Client: The target is the bacterial leucine-responsive regulatory protein: MDAIDRKILAYVQKGGRDSYAEIGAAVGLSISAVNERLKKLHTCGAIQFWSAAVDPRAVGRPILAYTQVLTAGARSDDVDAFLNAVRRNDAVLECHHVTGRWSYLLKIRTESLESLEALLSGIAAAPGVTQTHTELALSSLKETSVVPLAADGT

The starting minibinder is: MRIESLSLEQYKDGRAVLPVAAESDDPEEARRFAERVQRRAEGMNSREKLRFMQELIEEYEAAR

Backbone model:
Amino acid sequence: MDAIDRKILAYVQKGGRDSYAEIGAAVGLSISAVNERLKKLHTCGAIQFWSAAVDPRAVGRPILAYTQVLTAGARSDDVDAFLNAVRRNDAVLECHHVTGRWSYLLKIRTESLESLEALLSGIAAAPGVTQTHTELALSSLKETSVVPLAADGT
Amino acid sequence: MRIESLSLEQYKDGRAVLPVAAESDDPEEARRFAERVQRRAEGMNSREKLRFMQELIEEYEAAR
């Protein structure tokens, strides 16, 4: 990945729907060269997919919660089933295997506290899960998927 | 006085608790508040505790 590729990635992460011509003007490339670089960035996995950043509050998902899950001593099959269930649950936006006393950290967005309670009860009852700990975000002061990039590549 | 932490802990047997910590210039005031919250939460099921948690947040943040 070279410095021009990094400029393209920085640009498209912040810009929504710029044309290849607009990207090319920003990074000093022709339309065809931009198209070729974007295709390679996608094929190699540097670009996973294109999407819009959606405000969860505008679409009726104002509840943000973070849940720590303990699976210590659980059978590996039970943990695998739990993780597969998490992967399928659209209200769970992130799941991380973490250090410390907990096993996993989940980021959850729901439409209501009632929906949240139902989801949390399901997690707590899952085979292999012994304890959960949930905190509500009082406000979301910064929530972004934009990855910082070095402008020079060095 | 402020609420330092407020969370819902759930266990496989269906038990739920509502840990709370408060901060105050007077540490005894903070402790008594936390104890009052625990007493009020006693006997609540997990749905009631989560609703109580929301009420505490709204009351604490809605001092306006």

Consultant: Every structure and binding outcome here is a prediction, with no measurements behind it.

Client: Binder Gln10 rests against target Ala124 and pairs backbones with Thr132, while binder Leu50 touches target Leu116 and Glu117. Would Q10E/L50R make it bind any differently?

Consultant: Yes, more weakly, by prediction. No reliable bound structure emerges, so the starting design remains the incumbent. Both changes put charge beside partly nonpolar surface, which may be costly.

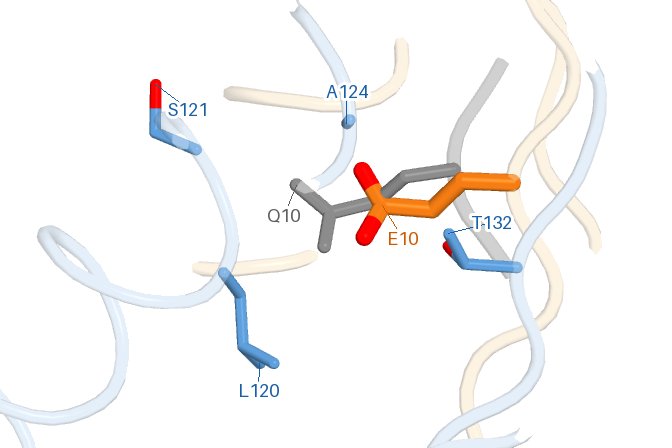
Q10E, with the old side chain gray, the new one orange, and target Leu120, Ser121, Ala124 and Thr132 blue. The close-ups each come from a single predicted structure, whose polar contacts are dashed; only those that persist from model to model count as bonds in the text.

Client: In the binder's second helix, Arg47 touches target Glu117 and forms a salt bridge with Glu114. Should I expect R47L/L50M to boost binding?

Consultant: No, expect about the same, so the incumbent stays. Leu47 gives up the salt bridge but adds target Leu113, and Met50 extends to target Leu120. Gains and losses may cancel.

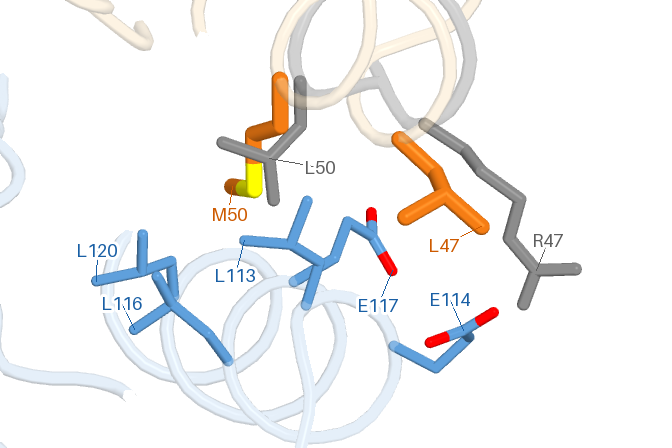
R47L/L50M beside target Leu113, Glu114, Leu116, Glu117 and Leu120.

Client: Binder Glu9 and Tyr11 hydrogen-bond to target His133 and Gln131, respectively. Binder Met53 meets target Leu136, and binder Glu61 grazes target Leu138. Rate E9R/Y11I/M53F/E61R for binding.

Consultant: Harmful, most likely. The candidate has no dependable placement on the target. Disturbing those hydrogen bonds could matter, but no single change can be blamed.

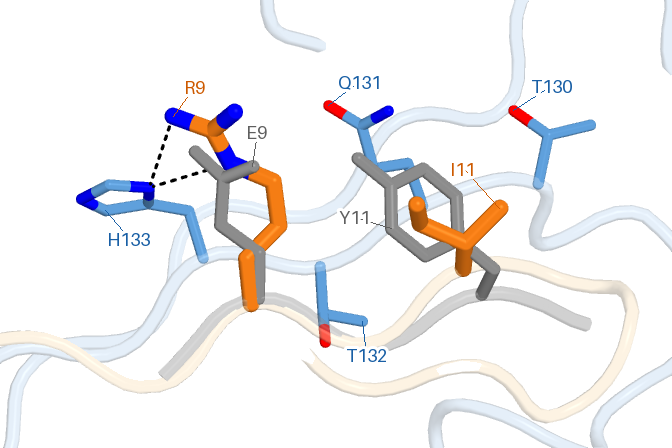
E9R/Y11I with target Thr130 through His133.

Client: Glu9 and Gln10, in the binder's second strand, face target His133 and Ala124. Is this binder improved by E9D/Q10M?

Consultant: It appears so in the predictions, and this becomes the incumbent. Asp9 keeps the hydrogen bond to target His133. Met10 preserves the backbone pairing and lies against target Leu120 and Ser121 as well as Ala124. A flexible nonpolar chain plausibly suits that helix face, though the shorter Asp9 may contribute too.

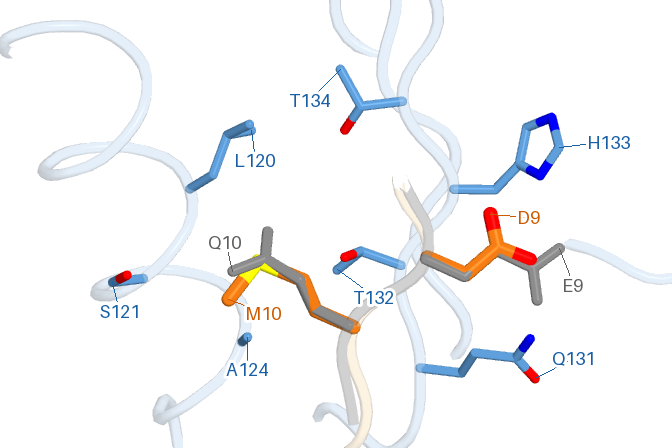
E9D/Q10M among target Leu120, Ser121, Ala124, Thr132 and His133.

Client: Binder Leu6 brushes target Thr134 and Glu135, binder Leu8 pairs backbones with target Thr134, and binder Met10 covers that helix face. Might L6Y/L8A/M10V bind more poorly?

Consultant: Yes, much poorer binding is expected, with no convincing complex. Alanine and valine are shorter than the residues they replace and may leave the interface underfilled, although Tyr6 could also be responsible.

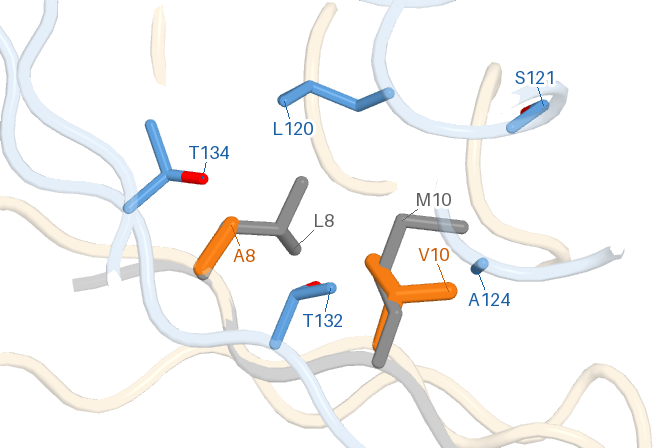
L8A/M10V near target Leu120, Ser121, Ala124, Thr132 and Thr134.

Client: Binder Leu8, Tyr11, Gln54 and Glu61 meet target Thr134, Gln131, Leu113 and, faintly, Leu138, in that order. Would L8T/Y11S/Q54W/E61I bind any differently from the incumbent?

Consultant: Yes, it is predicted to bind far more weakly. There is no trustworthy structure to explain why. Smaller polar residues on the strand might lose packing, or the bulky tryptophan might crowd the helix.

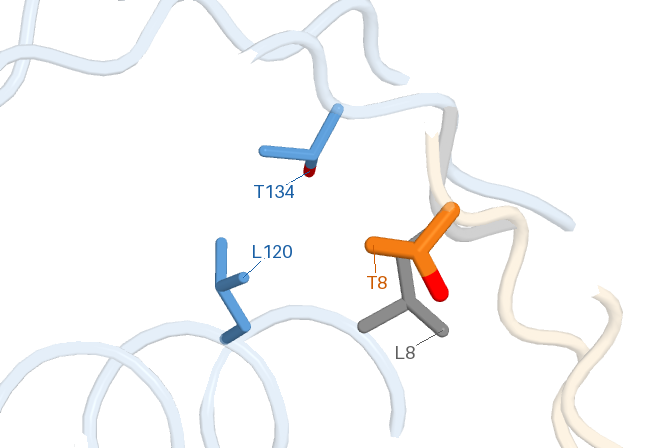
L8T beside target Leu120 and Thr134.

Client: Binder Ser7 and Asp9 both touch target His133, flanking Leu8 and its backbone bond, while Glu61 sits at the binder's fringe. Should I expect S7P/L8Y/D9S/E61Q to boost binding?

Consultant: No, expect a steep decline. Where this candidate sits is uncertain. Proline restricts the backbone and could distort the entry to the pairing strand, but the accompanying changes obscure its role.

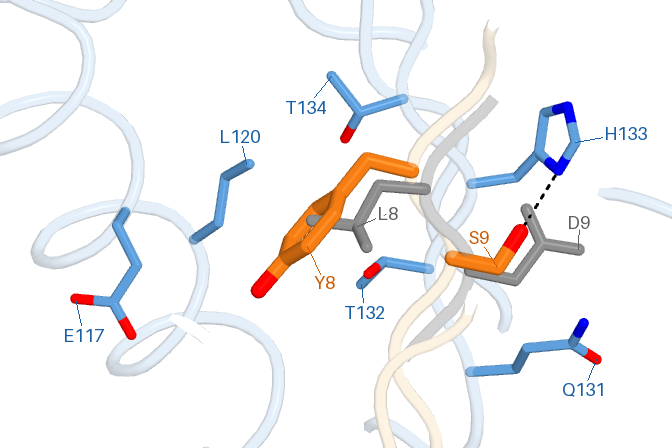
L8Y/D9S with target Glu117, Leu120, His133 and Thr134.

Client: In the incumbent, Arg47 touches only target Glu117, and the binder's terminal Arg64 has no lasting contact. How would you rate R47L/R64Q?

Consultant: Beneficial, most likely, and both changes carry forward. Leu47 lies against target Leu113, Glu114 and Glu117. Binder Ser46 picks up target Glu117, while binder Leu50 loses a contact with target Leu113. Leucine may suit the neighboring leucine and the glutamates' carbon stems, and this time there is no salt bridge to sacrifice. That could explain the contrast with R47L/L50M, but the partner change differs too.

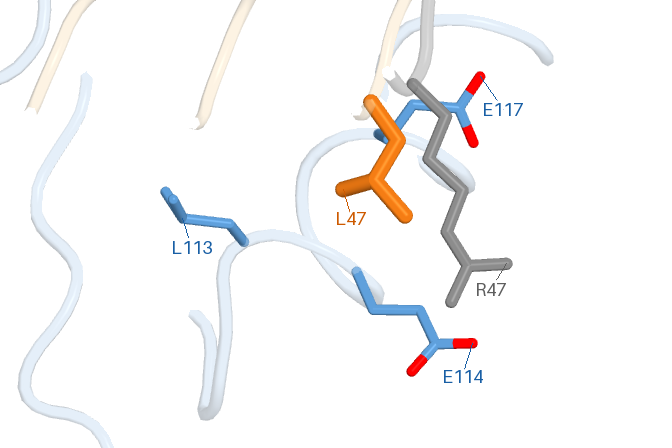
R47L against target Leu113, Glu114 and Glu117.

Client: Binder Ser7 now hydrogen-bonds to target His133. The binder's Met10 and Leu47 lie along the target helix, and its Lys49 makes no stable contact. Might S7G/M10R/L47R/K49M bind more poorly?

Consultant: Yes, far poorer binding is expected, even though Arg10 forms a salt bridge with target Glu117 and a hydrogen bond to Ser121. Position 10 loses target Leu120, position 47 loses target Leu113 and Glu114, and Gly7 hardly reaches the target. Binder Tyr11 also loses its hydrogen bond, and Ser46 its contact. New polar bonds apparently cannot repay these losses.

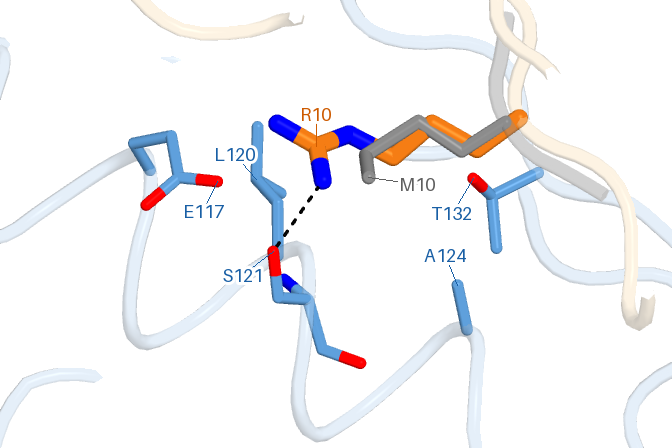
M10R among target Glu117, Leu120, Ser121, Ala124 and Thr132.

Client: Binder Ser7 and Tyr11 hydrogen-bond to target His133 and Gln131, and binder Glu61 skims target Leu138. Is the binder improved by S7A/Y11F/E61G?

Consultant: It appears so; predicted binding improves, making this the incumbent. Ala7 and Phe11 rest on the same partners without those hydrogen bonds, Gly61 makes no regular contact, and binder Lys12 gains packing against target Thr130. The hydroxyls seem dispensable, perhaps because water competes for such bonds.

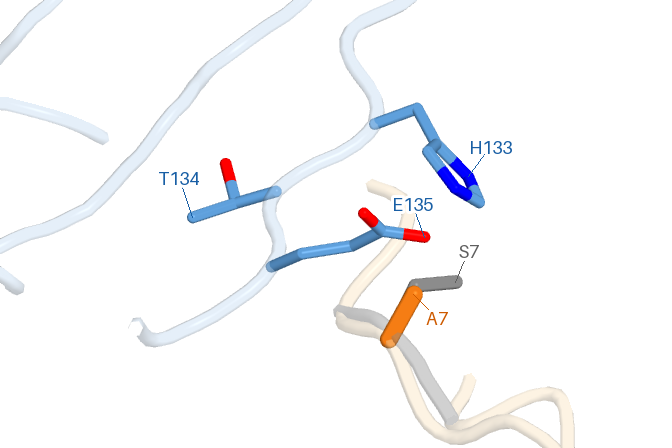
S7A beside target His133, Thr134 and Glu135.

Client: Binder Asp9 bonds to target His133, binder Met10 covers target Leu120, Ser121 and Ala124, and binder Lys12 bonds to the target backbone at Val129 and Thr130. Would D9Y/M10N/K12F bind any differently?

Consultant: Yes, far more weakly, according to the prediction, which yields no clear bound arrangement. Short, polar asparagine probably cannot replace methionine's packing, and the aromatic replacements may disrupt the polar contacts on either side.

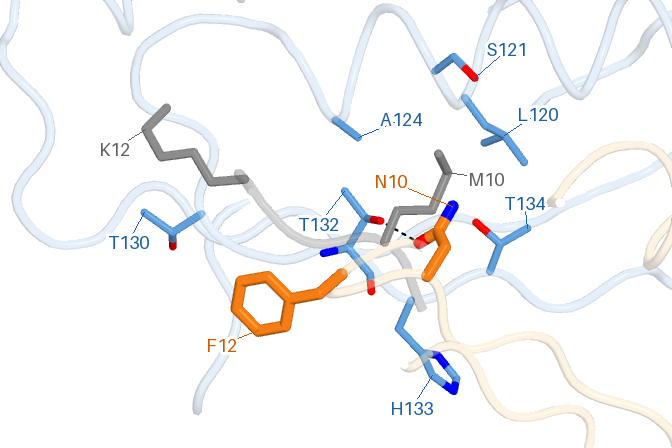
M10N/K12F near target Leu120, Ser121, Ala124, Thr130 and Thr132.

Client: Binder Ala7 and Asp9 both lean on target His133, the aspartate also through a hydrogen bond. Should I expect A7R/D9S to boost binding?

Consultant: No, expect a large decline. Arg7 touches target His133 and Glu135, without a salt bridge. Ser9 keeps the hydrogen bond but no longer packs against the histidine. Aspartate's packing or charge may matter, or arginine may fit poorly.

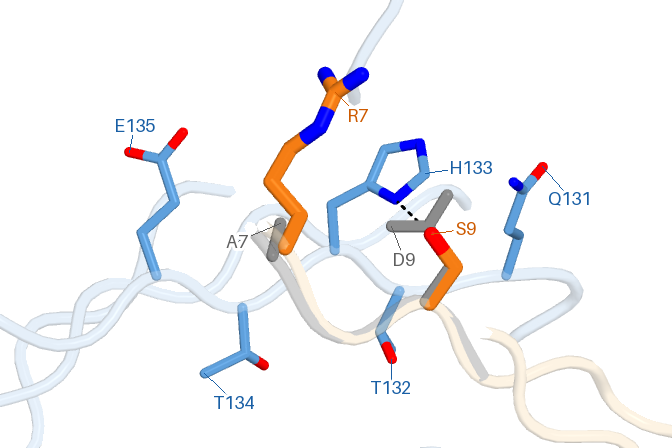
A7R/D9S with target Gln131 through Glu135.

Client: Binder Lys12, in a loop, holds target Val129 and Thr130, whereas binder Pro19 has no consistent contact. Rate K12R/P19V.

Consultant: Neutral, most likely, so the incumbent stands. Arg12 bonds to the target backbone at Ala126 and Val129 but lets go of Thr130, while binder Asp9 gains a hydrogen bond to target Gln131. It looks like an even trade.

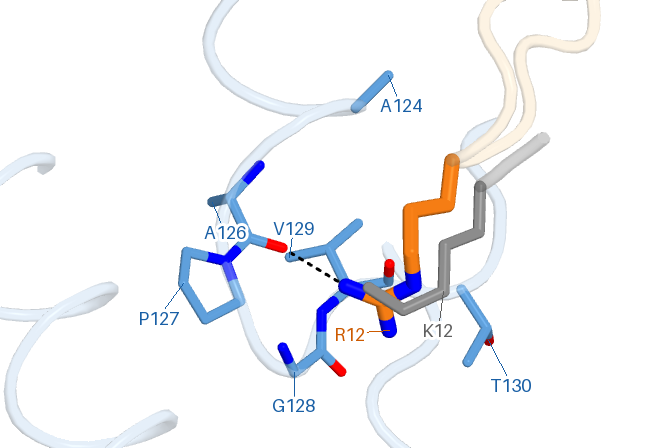
K12R beside target Ala126, Pro127, Gly128, Val129 and Thr130.

Client: Val17, in the binder's third strand, has no persistent target contact, and Lys12 still holds target Val129 and Thr130. Might K12R/V17A bind more poorly?

Consultant: Yes, much poorer binding is expected, and no credible complex forms. Since K12R is tolerated alongside P19V, suspicion falls on V17A. Valine favors strands and may support the binder's own fold, though the contacts cannot establish that.

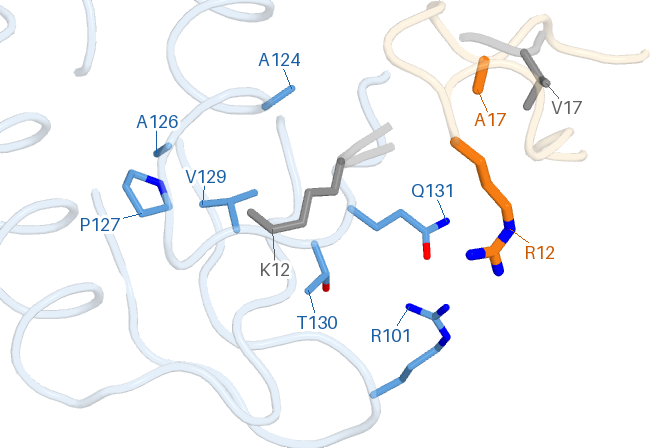
K12R/V17A laid onto the earlier design's pose, with target Arg101, Ala126, Val129, Thr130 and Gln131.

Client: Binder Leu6 just reaches target Glu135, while binder Ala21 and Lys49 lack firm contacts. Taking Lys12 again too, is the binder improved by L6I/K12R/A21S/K49I?

Consultant: It appears so computationally, and this becomes the incumbent. Arg12 retains the backbone bond and packing with target Thr130 but drops the bond to Val129. Ile6 remains marginal, and Ser21 and Ile49 gain no stable contact. The contacts do not explain this gain.

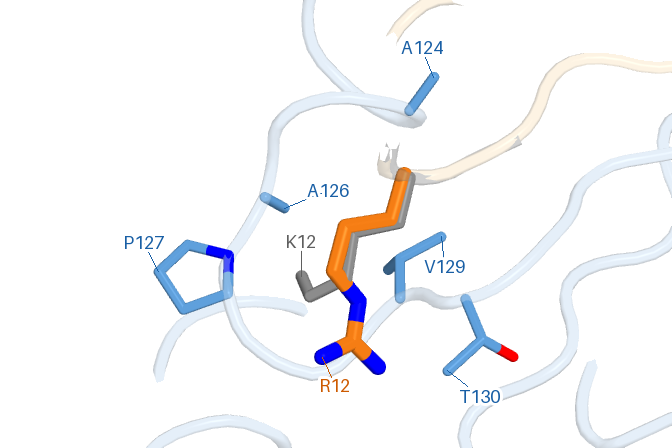
K12R near target Ala124, Ala126, Pro127, Val129 and Thr130.

Client: Binder Leu8 pairs backbones with target Thr134, and binder Asp9 bonds to target His133. Would L8Q/D9L bind any differently from the incumbent?

Consultant: Yes, modelled binding is far weaker, with no well-defined complex. Leucine's side chain cannot supply aspartate's hydrogen bond. Every candidate replacing Leu8 also fares badly, hinting that its side chain matters, although it never changes alone.

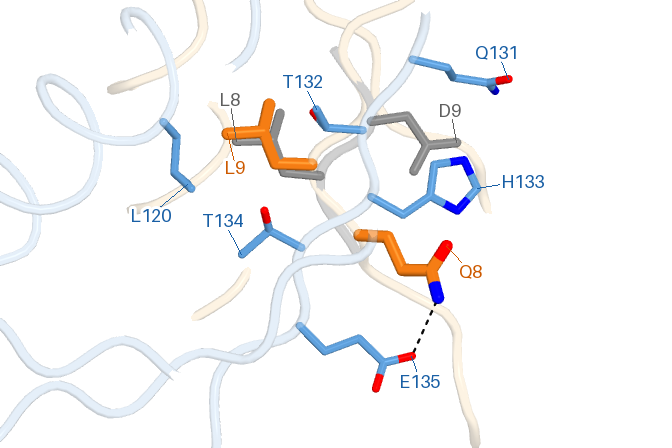
L8Q/D9L with target Leu120 and Gln131 through Glu135.

Client: Which design comes out best overall?

Consultant: The one accumulating E9D/Q10M, R47L/R64Q, S7A/Y11F/E61G and L6I/K12R/A21S/K49I, predicted to bind far better than the start: MRIESIALDMFRDGRAVLPVSAESDDPEEARRFAERVQRRAEGMNSLEILRFMQELIEEYGAAQ

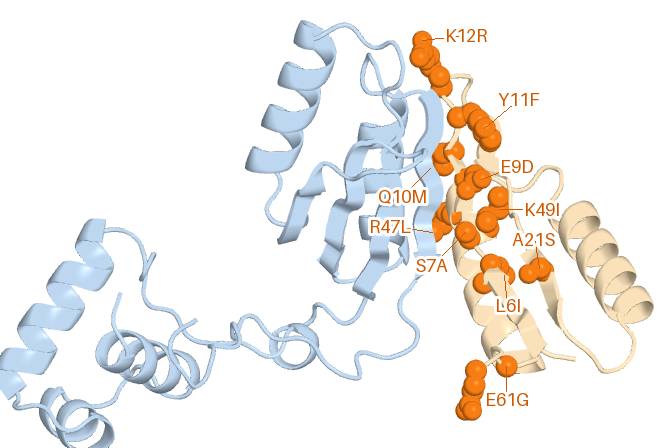
The whole final complex, with the target pale blue, the binder pale orange and side chains that differ from the start as orange spheres.

Client: What does this target want from a binder?

Consultant: The predictions favor a strand and adjoining loop whose positions 8, 10 and 12 pair backbones with target Thr134, Thr132 and Thr130. Along it, they favor leucine at 8, aspartate at 9 for target His133, and methionine at 10 for target Leu120, Ser121 and Ala124. Small alanine suits 7, an aromatic ring suits 11, and lysine or arginine serves at 12.

On the binder's helix, they favor nonpolar packing: Leu47 and Leu50 against the target's Leu113 to Glu117 stretch, and Met53 and Ile57 against target Leu136 and Leu138. Binder Ser46 adds a hydrogen bond to target Glu117, and binder Arg51 a salt bridge to target Glu114.

They disfavor charged or short side chains at binder position 10, replacing Leu8, giving up the acid at 9, and trimming Val17. Because every candidate combines changes, each single-position preference remains an inference.